# Tuning a minibinder against a bacterial response regulator

The target is a bacterial response regulator transcription factor, possibly just one domain of it.

Target sequence: MNVLLVDDSEILRNHLMTILAEMENVTIVGESIDTESAIRDIKKKRPDLMILDIRIPGEGGIHVLKTAKEKYPDMRVIIYTDYPYPQYQTKCIELGADYFFDKSTETEKMIDKIRQLAWETGAR

The binding site includes a loop carrying the target's Ile54, Arg55, Gly58 and Glu59, followed by a helix with Gly61, Ile62, His63 and Lys66. Alongside lie its Tyr83, Tyr85 and Tyr88, with Gln87, Lys91 and Glu94 nearby.

The binder has 64 residues in three helices and meets the site mainly through the first two.

Starting sequence: GSGPKMSFERIKEIAEEFVEEIVAKGHEVADFVNNIYYMLDDYVEEDDLESLREFLEELVEEYQ

Every structure and binding outcome here is a computational prediction, and nothing has been measured. Each variant is made from the best design so far and compared with it.

## Helix 2 and the surrounding charges

The first variant combines N35K, D41H, Y43W and R53M. The binder's Asn35 hydrogen-bonds to the target's backbone at Ile54, Gly61 and Ile62. Its Asp41 and Arg53 form salt bridges with the target's Lys66 and Glu59, respectively, and its Tyr43 hydrogen-bonds to the target's Lys91 and Glu94. The variant is predicted to bind far more weakly. No reliable pose emerges, and although lysine cannot reproduce an amide's hydrogen bonding, any of the mutations could be responsible.

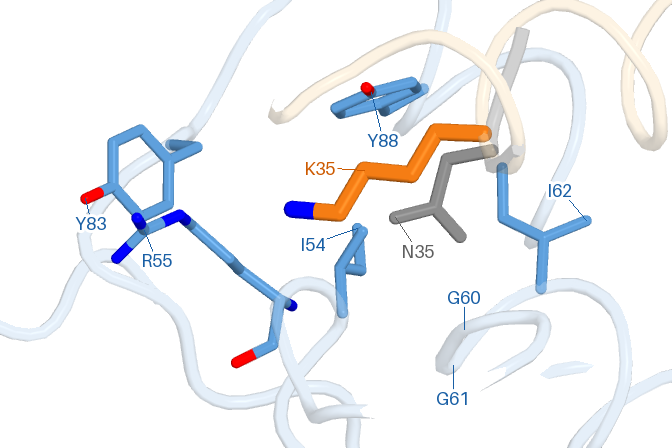
N35K on the earlier pose near the target's Ile54, Gly61 and Ile62, with the old side chain gray, the new one orange and target residues blue. The close-ups each come from a single predicted structure, whose polar contacts are dashed; the discussion ignores those that don't recur across predictions.

D31K and R53D reverse the charges of binder residues that pair with the target's Arg55 and Glu59, respectively. Together they are expected to reduce affinity sharply. The binder's Lys31 now sits against the positive Arg55, while its Asp53 makes no lasting contact. Lost attraction and added repulsion probably both contribute.

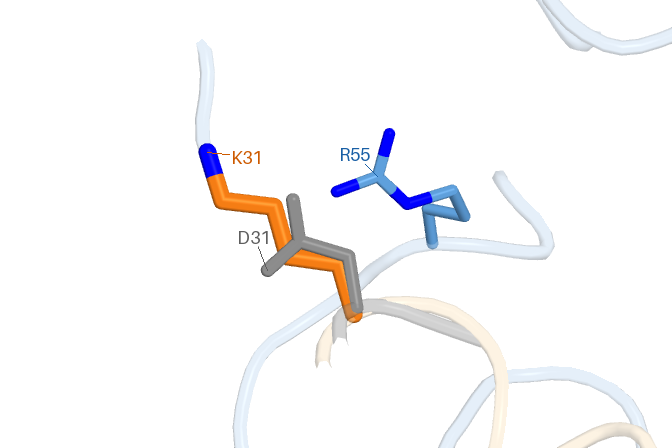
D31K beside the target's Arg55.

## The aromatic patch and its neighbours

Next come F18Y and M39A. The binder's Phe18 rests on the target's Tyr85, Gln87 and Tyr88, and its Met39 on Gln87, Tyr88 and Lys91. This pair is predicted to be strongly deleterious. Tyr18 loses the target's Tyr85, Ala39 reaches only Lys91, and the binder's Asp42 loses its salt bridge to that lysine. Alanine may be too small to fill the space.

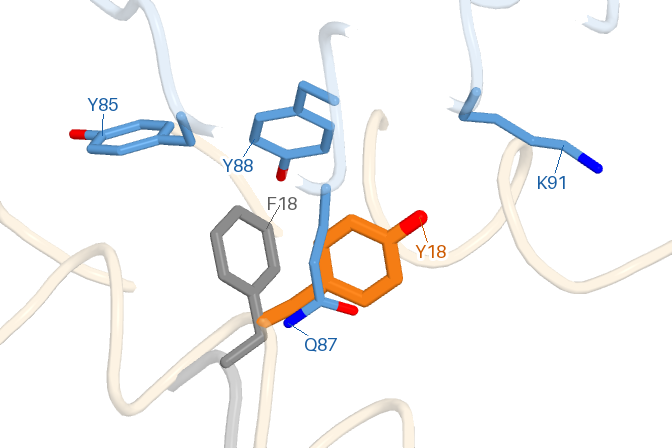
F18Y among the target's Tyr85, Gln87, Tyr88 and Lys91.

F18Y alone alters the same ring against the target's Tyr85, Gln87 and Tyr88. It is predicted to diminish binding, though less severely than the pair. Contact with Tyr85 again disappears, and the binder's Phe32 and Asn35 lose touch with the target's Tyr88. The added hydroxyl seems to unsettle neighbouring packing, and the comparison suggests that M39A carries its own cost.

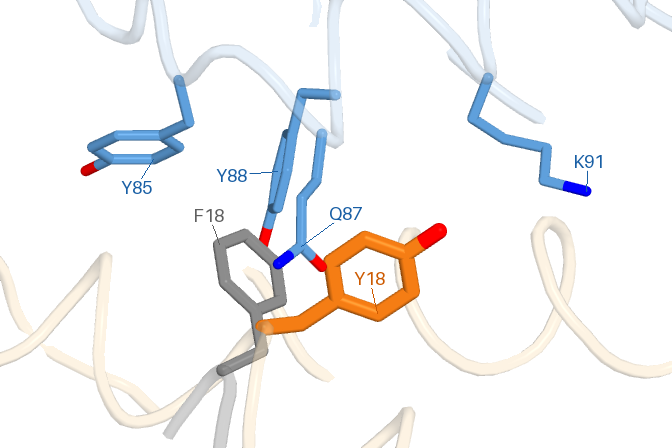
F18Y as a single mutation, beside the target's Tyr85, Gln87 and Tyr88.

## Along helix 2 and across to helix 1

D31L, N35I, D42E and Y43E change the binder's partners for, in order, the target's Arg55, the backbone around Gly61, the Lys66 and Lys91 pair, and Lys91 with Glu94. The result is expected to be a much weaker binder. It cannot be placed with confidence, so the cause is uncertain, but neither leucine nor isoleucine can supply the polar bonds it replaces.

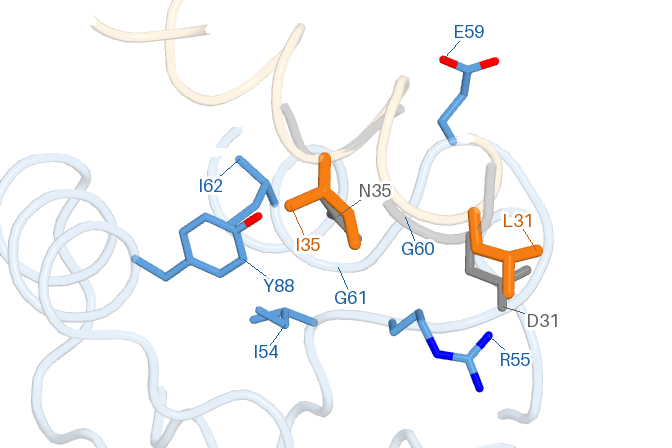
N35I and D31L near the target's Ile54, Arg55, Gly61 and Ile62.

E21R replaces a glutamate that hydrogen-bonds to the target's Gln87, while Y38W replaces a tyrosine lying on its Glu59, Ile62 and His63. The combination is predicted to be neutral. The binder's Arg21 only grazes the target, but its Trp38 keeps the tyrosine's contacts, including a hydrogen bond to Glu59. Either aromatic hydrogen-bond donor appears to fit.

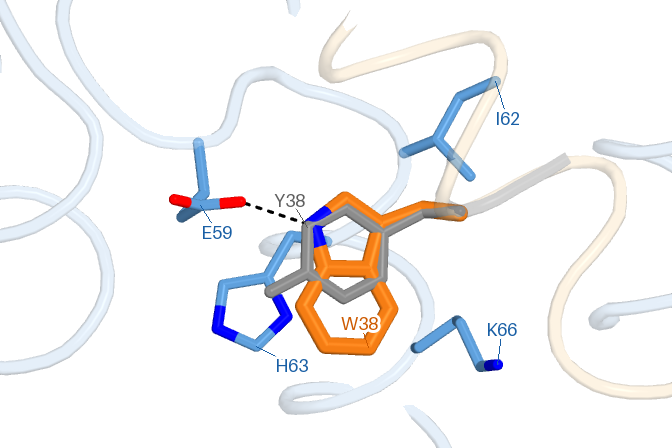
Y38W against the target's Glu59, Ile62 and His63.

With E21Q and N35I, the mutations fall on the binder's hydrogen bonds to the target's Gln87 and to its backbone around Gly61. They are predicted to diminish binding greatly. The model finds no dependable arrangement. Glutamine can still hydrogen-bond and isoleucine's side chain cannot, making N35I the likelier cause.

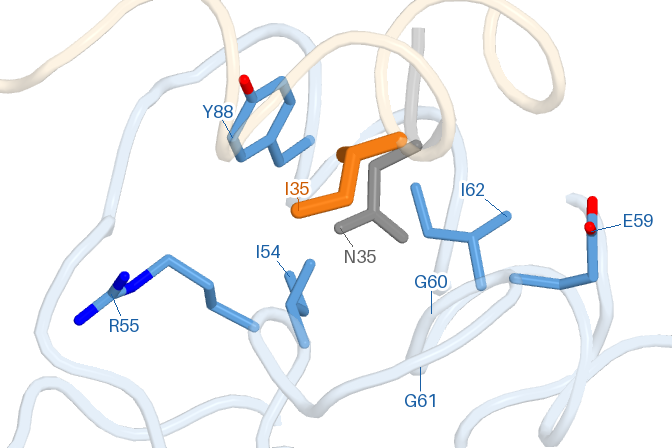
N35I near the target's Ile54, Gly61, Ile62 and Tyr88.

F18M and N35L replace the ring on the target's Tyr85 and Tyr88 and the amide bonded to its backbone. Much weaker binding is predicted. Again the pose is uncertain. Leucine resembles asparagine in shape but would leave the backbone groups without a partner, though losing the ring may also matter.

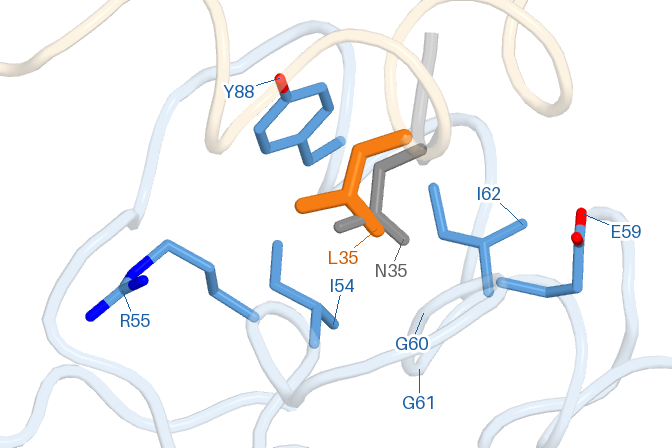
N35L near the target's Ile54, Gly61 and Ile62.

## The binder's N-terminus and the tyrosine-facing surface

G1N changes the binder's first residue, which has no regular contact with the target. It is predicted to be neutral. Asparagine stays clear as well, which probably explains the indifference.

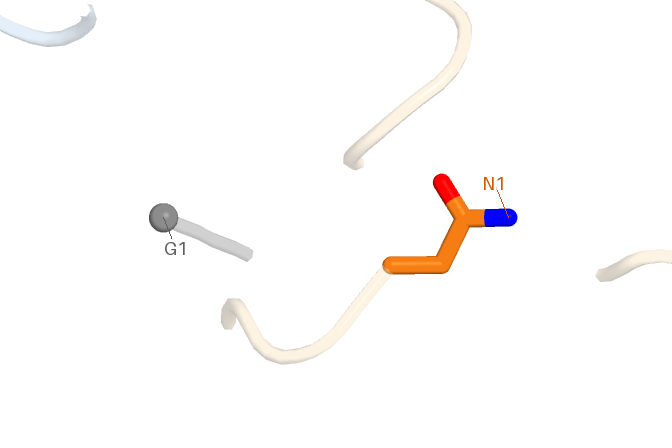
G1N with the old binder laid onto the new pose and no target residue close enough to draw.

M39W enlarges the side chain resting on the target's Gln87, Tyr88 and Lys91. Affinity is expected to stay about the same. The binder's Trp39 keeps Gln87 and Lys91 but gives up Tyr88, so its broader surface may simply offset that loss. The starting design remains the best so far.

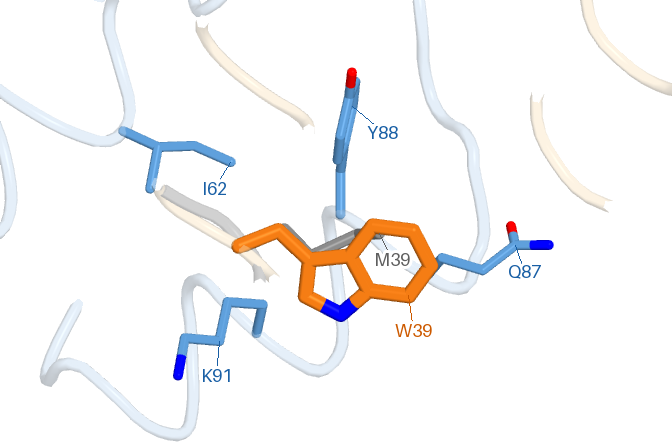
M39W beside the target's Gln87, Tyr88 and Lys91.

I22L moves the branch point of a side chain touching the target's Tyr85. This variant is predicted to bind more tightly, and it becomes the best design so far. The binder's Leu22 has the same partner, so the contacts do not explain the gain. Leucine may fit the ring better, and it generally favors helices more than isoleucine does.

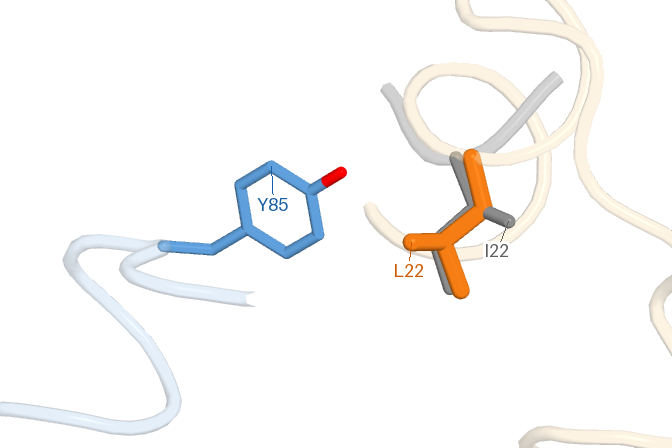
I22L against the target's Tyr85.

H27D arrives with S51G, F55A and E62K. The binder's His27 lies against the target's Tyr83 and Tyr85, hydrogen-bonding to the latter, whereas the other positions, in helix 3, make no consistent contact. The set is expected to reduce affinity drastically. No credible complex is obtained. Removing the histidine ring could be responsible, but glycine and the loss of a large hydrophobic side chain could also destabilize the binder itself.

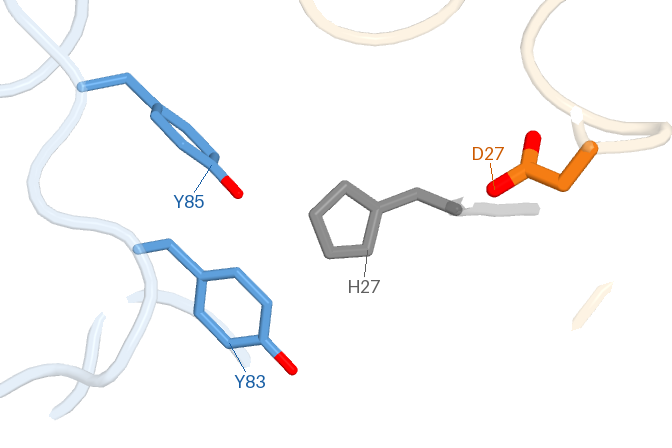
H27D on the earlier pose beside the target's Tyr83 and Tyr85.

F32H is paired with M39W. The binder's Phe32 sits on the target's Tyr83 and Tyr88, and its Met39 on Gln87, Tyr88 and Lys91. The pair is predicted to boost binding, and both mutations are carried forward. His32 retains the target's Tyr83 and gains a hydrogen bond to Tyr88, while Trp39 sits as it did when tried alone. Since M39W was neutral then, the new bond is a plausible explanation, although F32H is never tested separately.

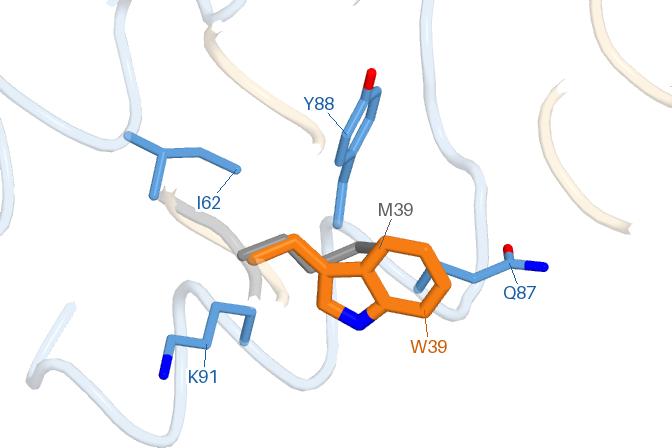
M39W near the target's Ile62, Gln87, Tyr88 and Lys91.

Another variant brings together G1N, G3S, V19A and E21Q. Of the original residues, only the binder's Glu21 keeps in contact, now leaning on the target's Tyr85. These mutations are expected to enhance affinity, and all join the best design so far. Gln21 hydrogen-bonds to the target's Gln87, Ser3 brushes its Glu94, and the other two stay off the interface. The amide pairing may help, but the credit cannot be assigned.

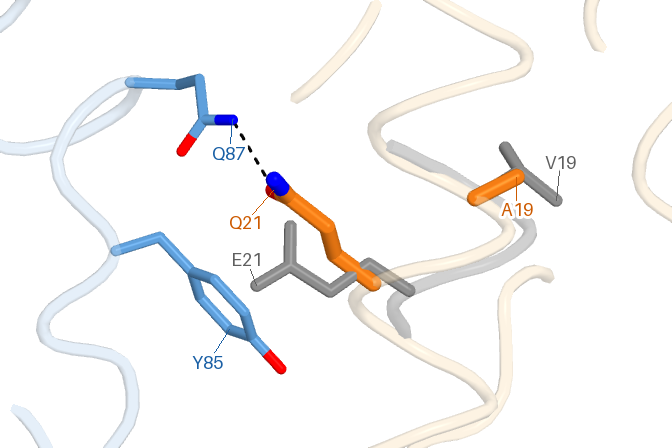
E21Q and V19A, with the target's Tyr85 and Gln87.

## The target's glycine-rich loop and tyrosines

N34L and N35F replace neighbouring asparagines, the first bonded to the target's Gly58 backbone and the second to the backbone at Ile54, Gly61 and Ile62. The variant is predicted to be highly deleterious. It yields no trustworthy pose. Both side chains lose their hydrogen-bonding groups, and phenylalanine may also be too bulky.

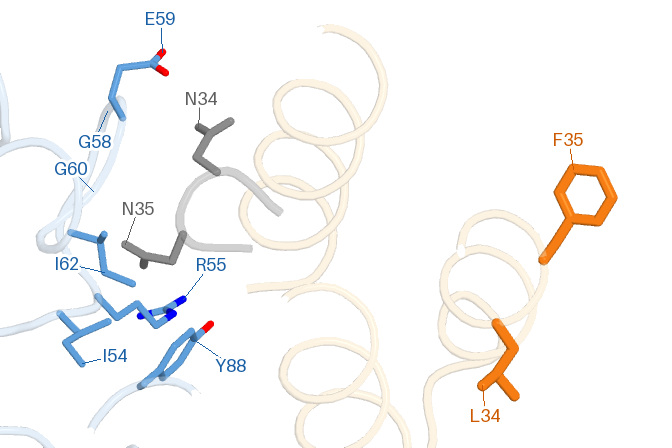
N35F and N34L on the earlier pose near the target's Ile54, Gly58 and Ile62.

L22M and Y43H alter the binder's packing on the target's Tyr85 and its hydrogen bond to Glu94. Predicted binding is essentially unchanged, and neither is kept. Met22 reaches the target's Tyr88 as well as Tyr85, while His43 loses the bond and only skims Lys91. The effects may cancel, or both may be small.

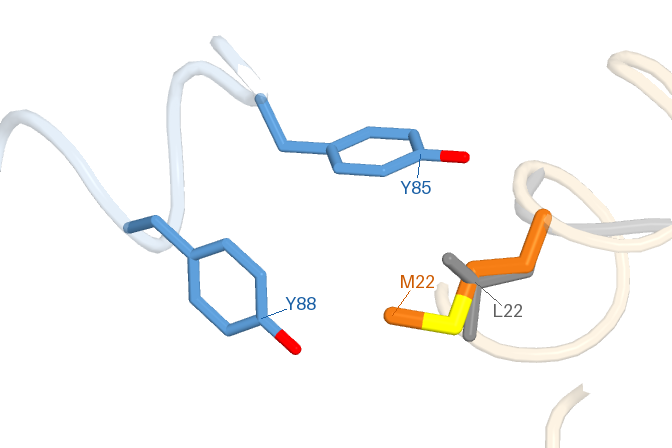
L22M beside the target's Tyr85 and Tyr88.

K25S shortens a lysine that lies along the target's Tyr85. The mutation is predicted to be neutral and is not retained. The binder's Ser25 hydrogen-bonds to that tyrosine instead, apparently an even trade for the packing.

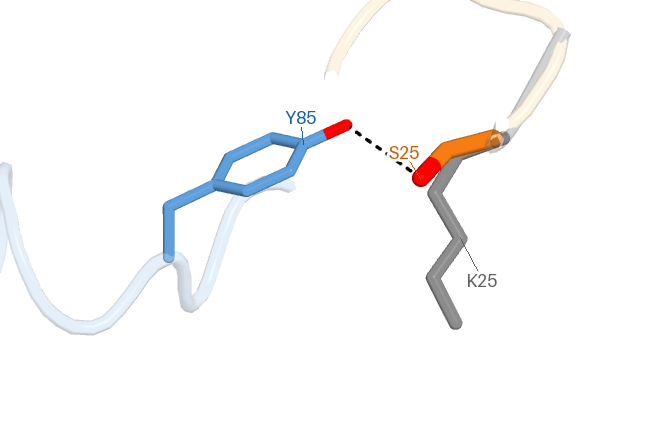
K25S next to the target's Tyr85.

H32I, N34Q, Y38F and Y43D each replace a hydrogen-bonding residue, whose respective target partners are Tyr88, the Gly58 backbone, Glu59 and Glu94. This is expected to be a far weaker binder. The pose shifts: Ile32 loses contact, Gln34 turns to the target's Arg55, Phe38 leaves Ile62 and His63, and Asn35 loses its bond to the Ile54 backbone. New salt bridges from the binder's Asp43 to the target's Lys66 and Lys91 seem unable to make up for the rearrangement.

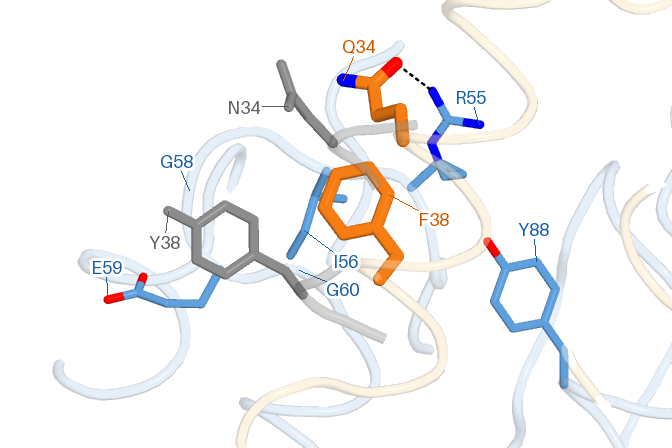
Y38F and N34Q near the target's Arg55, Gly58, Glu59 and Tyr88, with the old binder laid onto the new pose.

## What this target wants from a binder

The best design overall carries G1N, G3S, V19A, E21Q, I22L, F32H and M39W. It has a confidently modelled interface and is predicted to bind far more tightly than the start.

Final sequence: NSSPKMSFERIKEIAEEFAEQLVAKGHEVADHVNNIYYWLDDYVEEDDLESLREFLEELVEEYQ

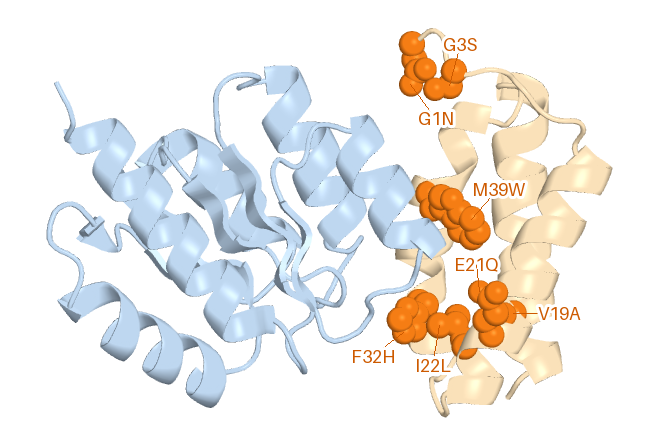
The whole final complex, with the target pale blue, the binder pale orange and side chains that differ from the start as orange spheres.

The predictions favor a small amide at binder position 35, bonded to the target's backbone, with Asn34 beside it. Every replacement of Asn35 loses the modelled pose, though always in company with other mutations. Around the target's tyrosines, they favor the binder's Phe18, Leu22, His27 and His32, with Gln21 facing the target's Gln87. Position 38 suits an aromatic hydrogen-bond donor, and position 39 a large hydrophobic side chain. Acids at 31, 41 and 42 complement the target's Arg55, Lys66 and Lys91, while positions 1 and 25 appear forgiving.

The predictions argue against hydrophobic residues or lysine at binder position 35, a hydroxyl on the ring at 18, alanine at 39, and reversing the charges at 31 and 53 together.